Side-chain swaps in an antibody Fv against a Macrococcus PepSY domain-containing protein

Target sequence: MKKYQIIIPVIVVTGIIAYQLRHHMTMQHPETLLQQVLTNFDHVTGSAIVYEPEKQEKFGQISHIYRGIINTQDKDYEFTVDAYTGELIDTIEI

Starting Fv: VH: QVQLQESGPGLVKPSETLSLTCTVSGGSISGHRSSWVRQPPGKGLEWIGYIKSADNKKYNPSLKSRLTISVDMSKSQFSLTLSSATAADTAVYYCARKPDDPFGRDLAYWGQGTLVTVSS VL: DIVMTQSPLSLPVTPGEPASISCRSSQSLQRFSGIYYLAWYLQKPGQSPQLLIYLASNRFSGVPDRFSGSGSGTDFTLKISRVEAEDVGVYYCMQTLESPYTFGQGTRLEIK

Here is the predicted structure of the unmutated complex.
Amino acid sequence: MKKYQIIIPVIVVTGIIAYQLRHHMTMQHPETLLQQVLTNFDHVTGSAIVYEPEKQEKFGQISHIYRGIINTQDKDYEFTVDAYTGELIDTIEI
Amino acid sequence: QVQLQESGPGLVKPSETLSLTCTVSGGSISGHRSSWVRQPPGKGLEWIGYIKSADNKKYNPSLKSRLTISVDMSKSQFSLTLSSATAADTAVYYCARKPDDPFGRDLAYWGQGTLVTVSS
Amino acid sequence: DIVMTQSPLSLPVTPGEPASISCRSSQSLQRFSGIYYLAWYLQKPGQSPQLLIYLASNRFSGVPDRFSGSGSGTDFTLKISRVEAEDVGVYYCMQTLESPYTFGQGTRLEIK
């Protein structure tokens, strides 16, 4: 069982999802959110998202998030996306 | 199947520059993280650094002031130079490459290694 | 720098019996939930290191299923369910959470 989904440009990534839901079933699916995050990047050569949501506290605010990686031709990024709204919260070049 | 091969002089004089090349065959070098690791005789492994592009590279801080890693896409090669060589730089040098898994940072493909001796 | 400590450093094993190697990191190797940046390598005599396990528990392609990795946080274990003669060599753990990537000191597995 994989803990994350990988999307490679020519291959549909699949995974067996087993994750702990911290909120109601209204969280968006990580596969859907990864597709939305991809629209913010050019020349993607690989991407993945962790199926297990995380609880993030920033500036006294608690959010439920998914985290993942975007590989491009020459740069790589970690991203954080809101599990409910799908909003891209943060990207970090790695 | 991707294959990596180290090449370069096996003997380097103290204070001179150690220079090695890794040739990649059976796959593209572009868009991939290419790494160097060394192992002094009879001792453990030391990570040297990696390069993916001119804007995407990391060096071991212990070597950073003397170290350059570069890539030549047209030759499918990446290179290592280590200036001001000393006897402490005597080691088997390996080139290596991570898998395609985006979360993976490990070294899945290794060259055979080449011994470099720093001696007068 | 993250220090990686292996034990035991020497491991004599009778063929057909299990073996277990411990690796401890000076800080957690977790970057993402359930994902630990810990790999295991085998260096057979006279050979390059070869990847066995990545992300703590994933067996690399072509690695026999008698090899398994487990652990979380700072404590990781490589297990060989039934040691074979071809398993002789030095086993290294490696962290790739942060630069510089660092290896454990190695565990020499020998047939006794």

The site on this PepSY domain-containing protein lay mostly on strands. Target Gly46, Ser47, Ala48, Val50 and Ile69 formed a largely nonpolar patch, met by heavy CDR3 and light CDR1. Heavy CDR2 faced the target's polar stretch from Thr72 to Asp76, while light CDR1 also reached target Glu52, Glu54, Arg67 and Glu78.

All structures and binding outcomes here came from a structure prediction model, and none was measured. Numbering runs sequentially along each chain, not by an antibody scheme. Each candidate was built on and compared with the working design, meaning the best one so far.

Candidate 1. The swaps were heavy glycine 31 to valine, proline 102 to leucine and arginine 105 to lysine. Gly31 had grazed target Gln73, Pro102 had rested on target Gly46, Ser47, Ala48 and Ile69, and Arg105 had formed a salt bridge with target Glu78. Predicted affinity fell sharply. Val31 packed against target Thr45 and Gln73, and Leu102 added target Asn71, but Lys105 held nothing steadily and heavy Ser30 lost its hydrogen bond to Gln73. The lost polar bonds may have outweighed the extra packing.

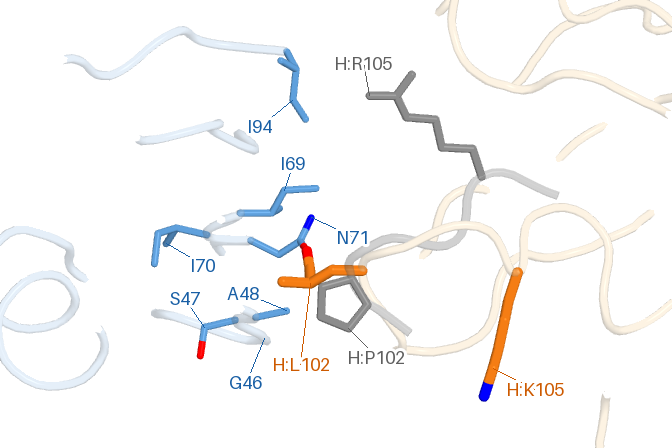
Heavy proline 102 to leucine and arginine 105 to lysine near target Gly46, Ser47, Ala48 and Ile69, with old side chains gray, new ones orange and target residues blue. The close-ups each come from a single predicted structure, whose polar contacts are dashed; the text goes by what most predictions agree on, which may be fewer bonds.

Candidate 2. Heavy proline 102 to asparagine was tried alone, at the same nonpolar patch. It was expected to hurt. Asn102 hydrogen-bonded to the backbone of target Ser47 and still touched Ala48, but let go of Gly46 and Ile69. A hydrogen bond was apparently poor payment for proline's compact ring and its restraint on the loop.

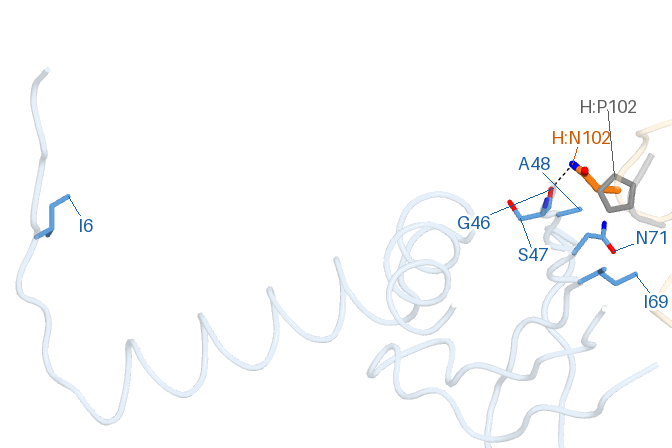
Heavy proline 102 to asparagine beside target Ser47, Ala48 and Ile69.

Candidate 3. This combined heavy serine 53 to asparagine, heavy proline 102 to aspartate and light serine 33 to threonine. Ser53 had touched target Asp74, Pro102 the nonpolar patch, and Ser33 target Glu52 and Glu54. The result was a large fall in predicted affinity. Asn53 and Thr33 added hydrogen bonds to Asp74 and Glu54 respectively, but Asp102 only brushed target Ile69. The cost of shedding water from a carboxylate on that patch was a plausible cause, though not an isolated one.

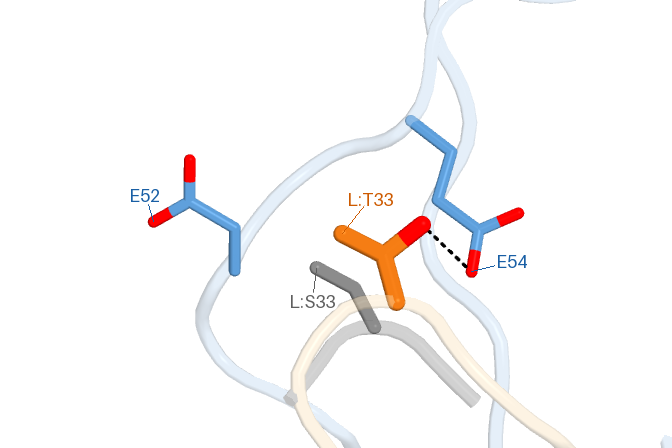
Light serine 33 to threonine beside target Glu52 and Glu54.

Candidate 4. Heavy phenylalanine 103 to leucine came with light arginine 31 to leucine and light tyrosine 37 to leucine. Phe103 had covered target Ala48, Ile49, Val50 and Ile69, and Tyr37 had grazed Ile69. Arg31 had paired with target Glu78 while sitting near the like charge of target Arg67. Predicted affinity rose, and this became the working design. Leu103 kept Ala48 and Ile69 and reached target Tyr4, while light Ile35 gained Val50. Both light-chain leucines made little or no contact. Repacking or relief of charge repulsion could have explained the gain, but no swap could be credited alone.

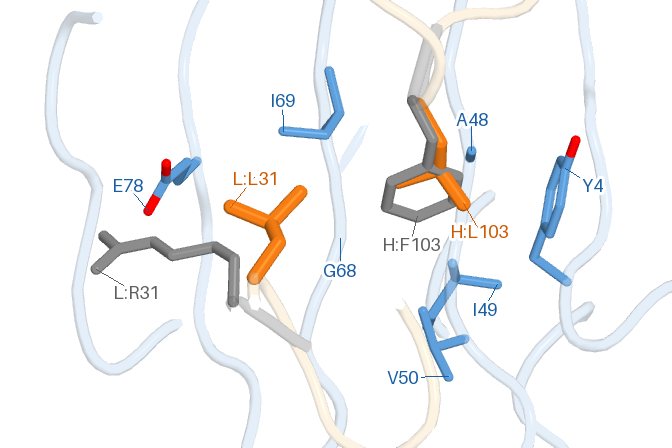
Heavy phenylalanine 103 to leucine and light arginine 31 to leucine near target Tyr4, Ala48, Ile69 and Glu78.

Candidate 5. Next came heavy proline 102 to methionine, light phenylalanine 32 to isoleucine and light tyrosine 54 to valine. Pro102 by now also touched target Ile6. Phe32 had spanned target Val50, Arg67, Gly68, Ile69 and Glu78, and framework Tyr54 had skimmed target Tyr4. Together they were expected to hurt badly. The model could not place the Fv reliably, so there were no new contacts to read. Disturbing two broad packing residues at once may have been too much.

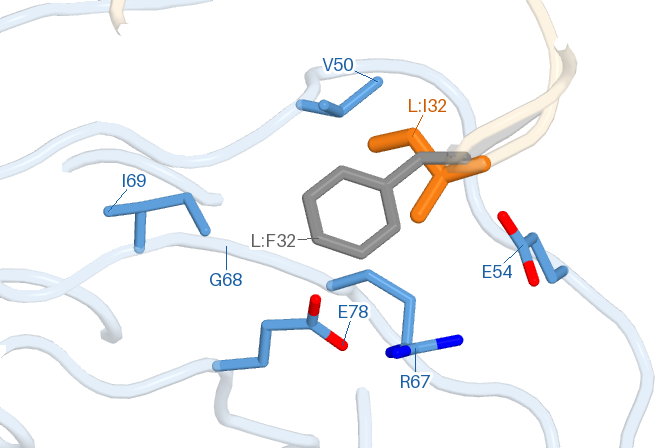
Light phenylalanine 32 to isoleucine, overlaid near target Val50, Arg67, Ile69 and Glu78.

Candidate 6. All the swaps were in the heavy chain: aspartate 55 to serine, asparagine 56 to valine and proline 102 to arginine. Asp55 had brushed target Lys75, Asn56 had hydrogen-bonded to the backbone of target Asp74, and Pro102 had sat on its patch. Predicted affinity held about level, and the working design stayed. The Fv took a different pose, with Ser55 and Val56 making no lasting contact and Arg102 just reaching target Glu93. This therefore did not show that arginine fitted proline's old spot.

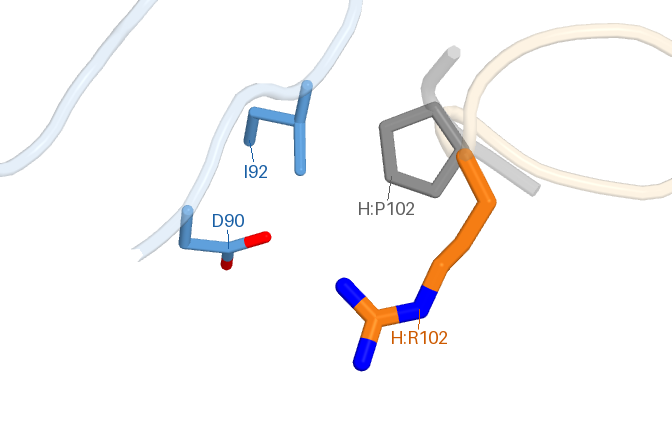
Heavy proline 102 to arginine, overlaid near target Asp90 and Ile92.

Candidate 7. Light phenylalanine 32 to isoleucine was paired with light serine 33 to arginine. Phe32 had lain across target Val50, Arg67 and Ile69, and Ser33 against target Glu52 and Glu54. Predicted affinity dropped steeply, and no dependable pose emerged. Arginine might seem suited to glutamates, but its bulk, the loss of the flat aromatic ring, or both may have unseated the loop.

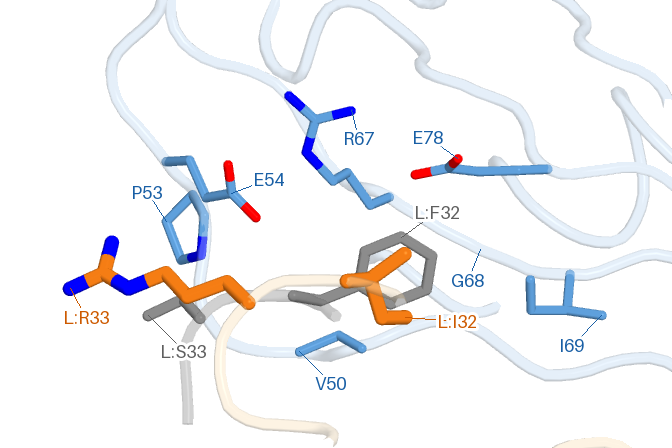
Light phenylalanine 32 to isoleucine and serine 33 to arginine near target Val50, Glu54 and Arg67.

Candidate 8. Here the swaps were heavy asparagine 56 to serine and leucine 103 to methionine. Asn56 had bonded to the backbone of target Asp74, and Leu103 had touched target Tyr4, Ala48 and Ile69. The pair was expected to help and was carried forward. Met103 kept the same partners, although heavy Pro102 lost Ile69. Ser56 and heavy Lys52 packed against target Lys75, and heavy Ser53 took up a bond to the Asp74 backbone. Perhaps the smaller serine let CDR2 settle, or the flexible methionine fitted better.

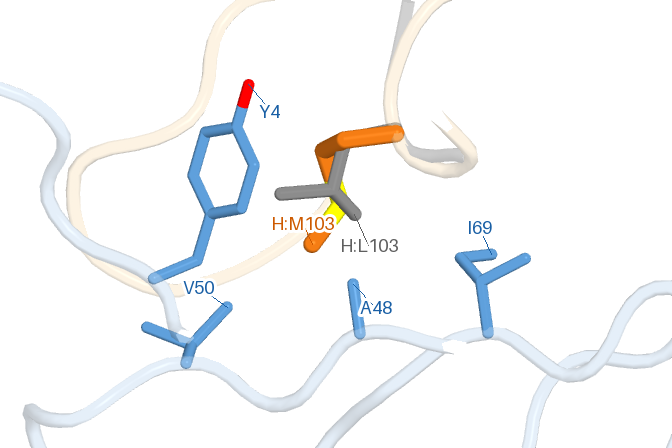
Heavy leucine 103 to methionine among target Tyr4, Ala48, Val50 and Ile69.

Candidate 9. This made heavy serine 53 to tyrosine, heavy proline 102 to valine and light serine 33 to glycine. Ser53 had held target Asp74, Pro102 had packed on target Ile6 and Gly46 through Ala48, and Ser33 had met target Glu52 and Glu54. Predicted affinity fell a long way, leaving no trustworthy pose. Tyrosine may have crowded a close contact while the other swaps loosened their loops.

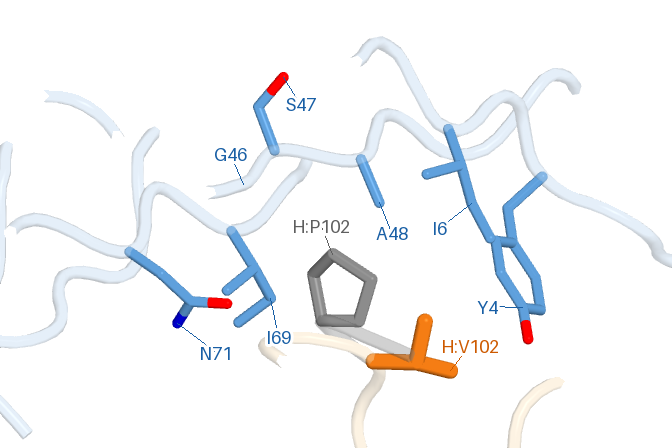
Heavy proline 102 to valine, overlaid near target Ile6, Gly46, Ser47 and Ala48.

Candidate 10. Heavy lysine 98 to arginine accompanied heavy proline 102 to leucine. Lys98 had only skimmed target Asn71, whereas Pro102 had lain against target Ile6 and Gly46 through Ala48. The expected harm was large, and the Fv's placement was again uncertain. Arg98 could not be cleared, but the result suggested that hydrophobicity alone did not replace proline's shape.

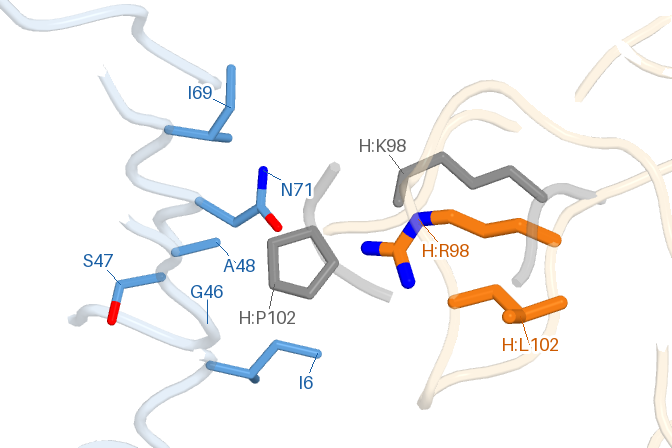
Heavy proline 102 to leucine and lysine 98 to arginine, overlaid near target Ser47, Ala48 and Asn71.

Candidate 11. The swaps were light leucine 31 to valine and phenylalanine 32 to threonine. Leu31 had loosely touched target Arg67, Ile69 and Glu78, which Phe32 had covered along with Val50 and Gly68. A severe fall in predicted affinity followed. Val31 grazed Glu78, Thr32 traded the ring's packing for a hydrogen bond to target Glu54, and heavy Arg105 lost its salt bridge. Threonine was probably too small to cover that surface.

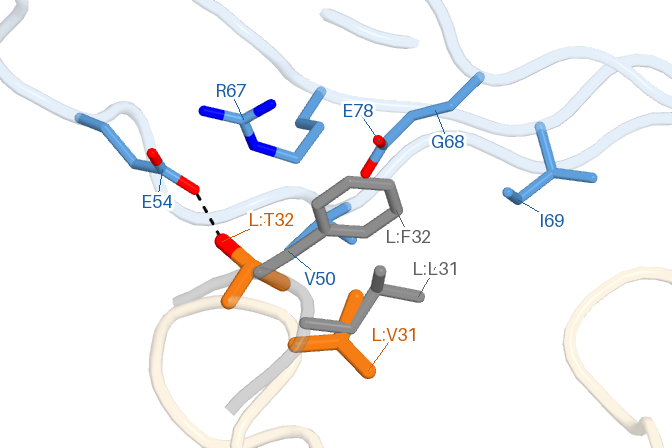
Light phenylalanine 32 to threonine and leucine 31 to valine near target Val50, Glu54, Arg67 and Glu78.

Candidate 12. Heavy aspartate 101 to glycine joined light serine 33 to alanine and light isoleucine 35 to valine. Asp101 had formed a salt bridge with target Lys2 and a hydrogen bond with target Tyr4. Ser33 had held target Glu52 and Glu54, and Ile35 had leaned on Tyr4. These were expected to hurt greatly. All the replacements made faint contact or none, and new backbone hydrogen bonds to target Ile94 and Arg67 did not compensate. Losing polar anchors on both chains was the likely cost.

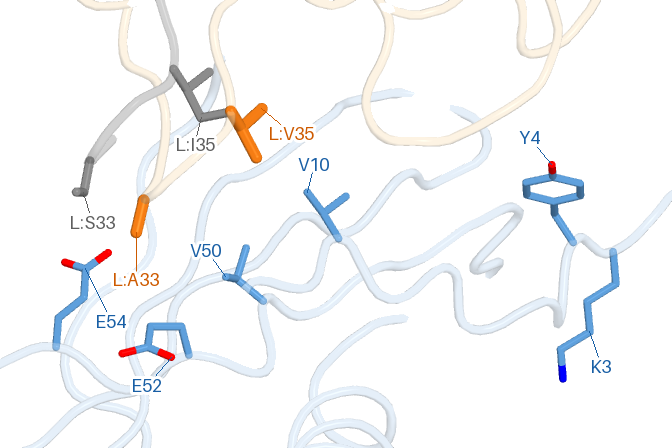
Light serine 33 to alanine and isoleucine 35 to valine near target Tyr4, Val50, Glu52 and Glu54.

Candidate 13. Light isoleucine 35 to valine was then made alone, shortening a side chain that had touched target Tyr4. Predicted affinity was essentially unchanged, and the swap was not kept. Val35 left Tyr4 and only brushed target Val50. That contact seemed dispensable, which pointed to the other swaps in candidate 12.

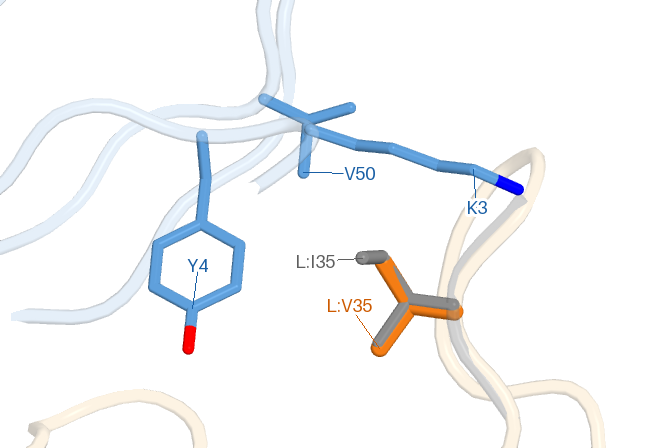
Light isoleucine 35 to valine near target Lys3, Tyr4 and Val50.

Candidate 14. Heavy arginine 105 to lysine was combined with light leucine 55 to isoleucine. Arg105 had paired with target Glu78, and Leu55, in light CDR2, had packed against target Tyr4. Predicted affinity fell. Neither replacement kept a stable contact. As in candidate 1, lysine preserved the charge but not the salt bridge, perhaps for want of arginine's reach and forked tip. The lost Tyr4 packing may also have mattered.

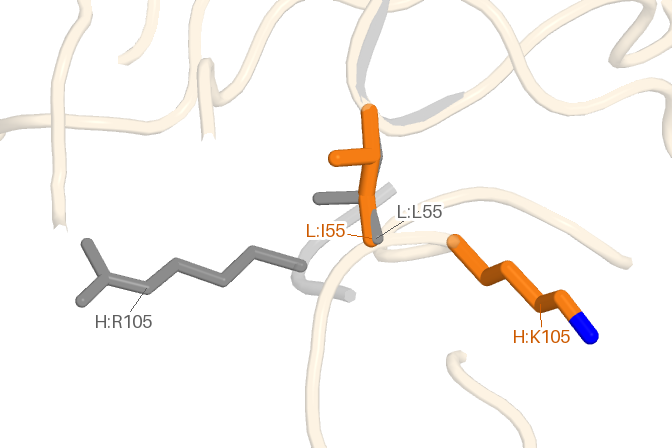
An overlay of heavy arginine 105 to lysine and light leucine 55 to isoleucine, with no target residue near enough to draw.

Candidate 15. The only swap was heavy aspartate 101 to tryptophan, replacing the partner of target Lys2 and Tyr4. This was expected to hurt. Trp101 found no steady partner, though heavy Pro102 regained target Ile69. The spot apparently called for a carboxylate that could pair with lysine and accept a hydrogen bond, and bulk was no substitute.

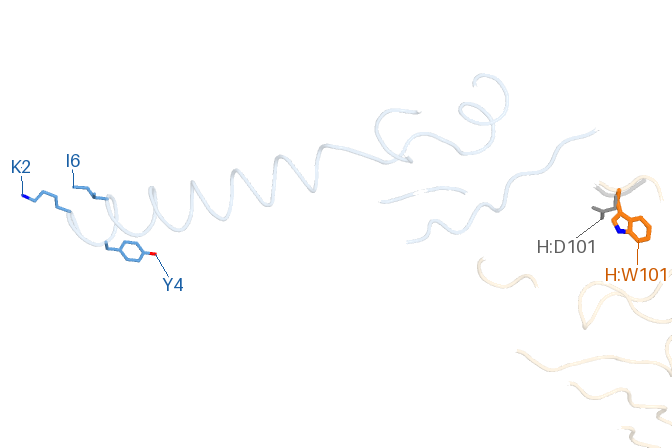
Heavy aspartate 101 to tryptophan near target Lys2, Tyr4 and Ile6.

Candidate 16. Light leucine 37 to arginine altered a position with no regular target contact. Down went the predicted affinity. Arg37 merely grazed target Ile69, while heavy Arg105 left target Glu78 for Ile94 and heavy Ser56 lost target Lys75. The added positive charge may have pushed Arg105 off its salt bridge.

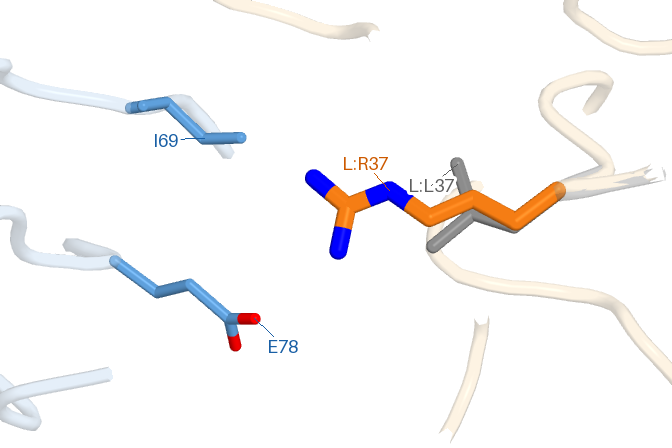
Light leucine 37 to arginine near target Ile69 and Glu78.

Candidate 17. Heavy proline 99 to isoleucine changed a CDR3 residue that had not steadily touched the target. It was expected to help, and it entered the working design. Ile99 also stayed off the target, and light Ser33 switched from packing on target Glu52 to hydrogen-bonding with it. The contacts did not clearly explain the gain, which may have come from loop shape.

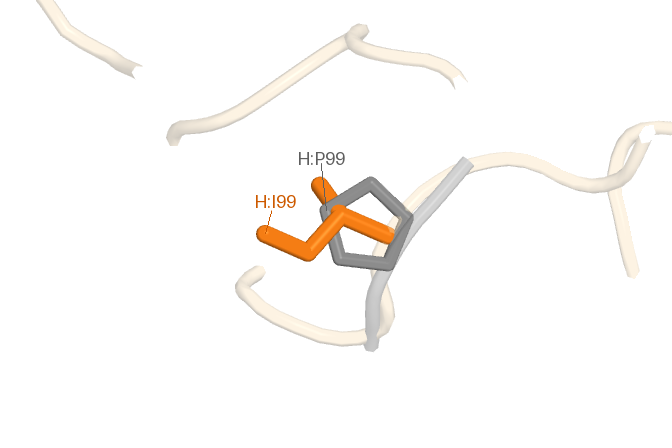
Heavy proline 99 to isoleucine, with no target residue near enough to draw.

Candidate 18. Heavy lysine 52 to arginine came with light isoleucine 35 to valine. Lys52 had bonded to the backbone of target Thr72, lain along Asp74 and Lys75, and formed a salt bridge with Asp76. Ile35 had touched target Tyr4 and Val50. Predicted affinity declined. Arg52 kept lysine's contacts and added a bond to the target Gln73 backbone, but Val35 only grazed Val50 and light Ser33 lost its bond to target Glu52. Valine's earlier neutrality cast suspicion on arginine, although the design had changed since and the blame remained uncertain.

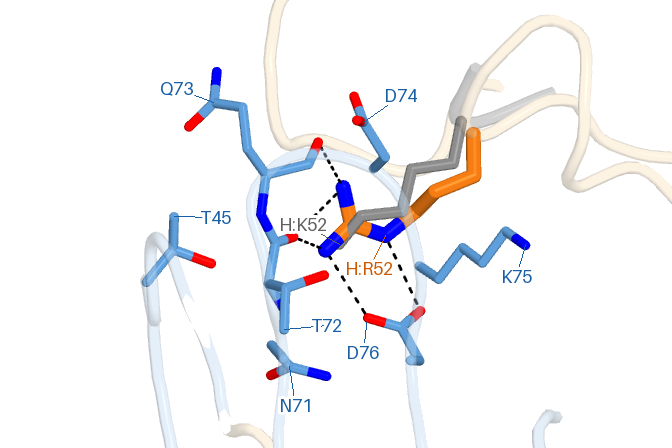
Heavy lysine 52 to arginine beside target Thr72 through Asp76.

The best design overall was candidate 17: VH: QVQLQESGPGLVKPSETLSLTCTVSGGSISGHRSSWVRQPPGKGLEWIGYIKSADSKKYNPSLKSRLTISVDMSKSQFSLTLSSATAADTAVYYCARKIDDPMGRDLAYWGQGTLVTVSS VL: DIVMTQSPLSLPVTPGEPASISCRSSQSLQLFSGIYLLAWYLQKPGQSPQLLIYLASNRFSGVPDRFSGSGSGTDFTLKISRVEAEDVGVYYCMQTLESPYTFGQGTRLEIK

It carried heavy Ser56, Ile99 and Met103, with light Leu31 and Leu37. Its predicted affinity was far above that of the starting Fv, and its interface was modelled with confidence.

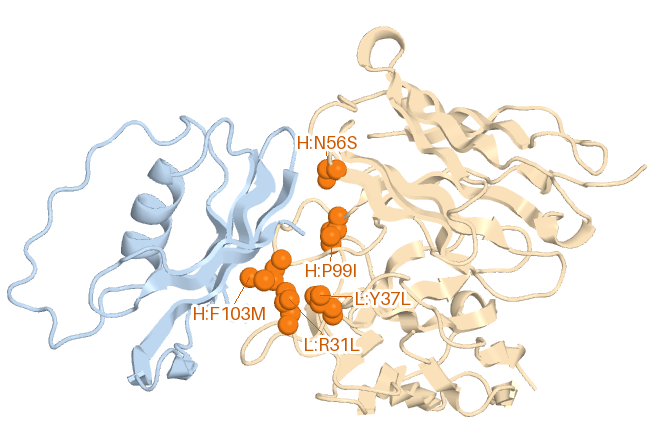
The final complex, with the target pale blue, the Fv pale orange and side chains that differ from the start as orange spheres.

For this target, the predictions favored a nonpolar center ringed by well-placed polar groups. The center took a compact proline at heavy 102 against target Gly46 and Ser47, a flexible hydrophobe at heavy 103 against target Tyr4, Ala48 and Ile69, and an aromatic ring at light 32 across target Val50, Arg67 and Ile69. Around it, they favored heavy Asp101 for target Lys2 and Tyr4, heavy Arg105 for target Glu78, and heavy Lys52 for target Asp76. Small serines suited heavy 53 and 56, by target Asp74 and Lys75, and light 33, by target Glu52 and Glu54, though those positions were only ever changed in combination.

The predictions argued against replacing heavy Pro102 or Asp101, shrinking light Phe32, or putting arginine at light 37. They also warned against treating lysine and arginine as interchangeable, or assuming that an extra hydrogen bond makes up for lost packing.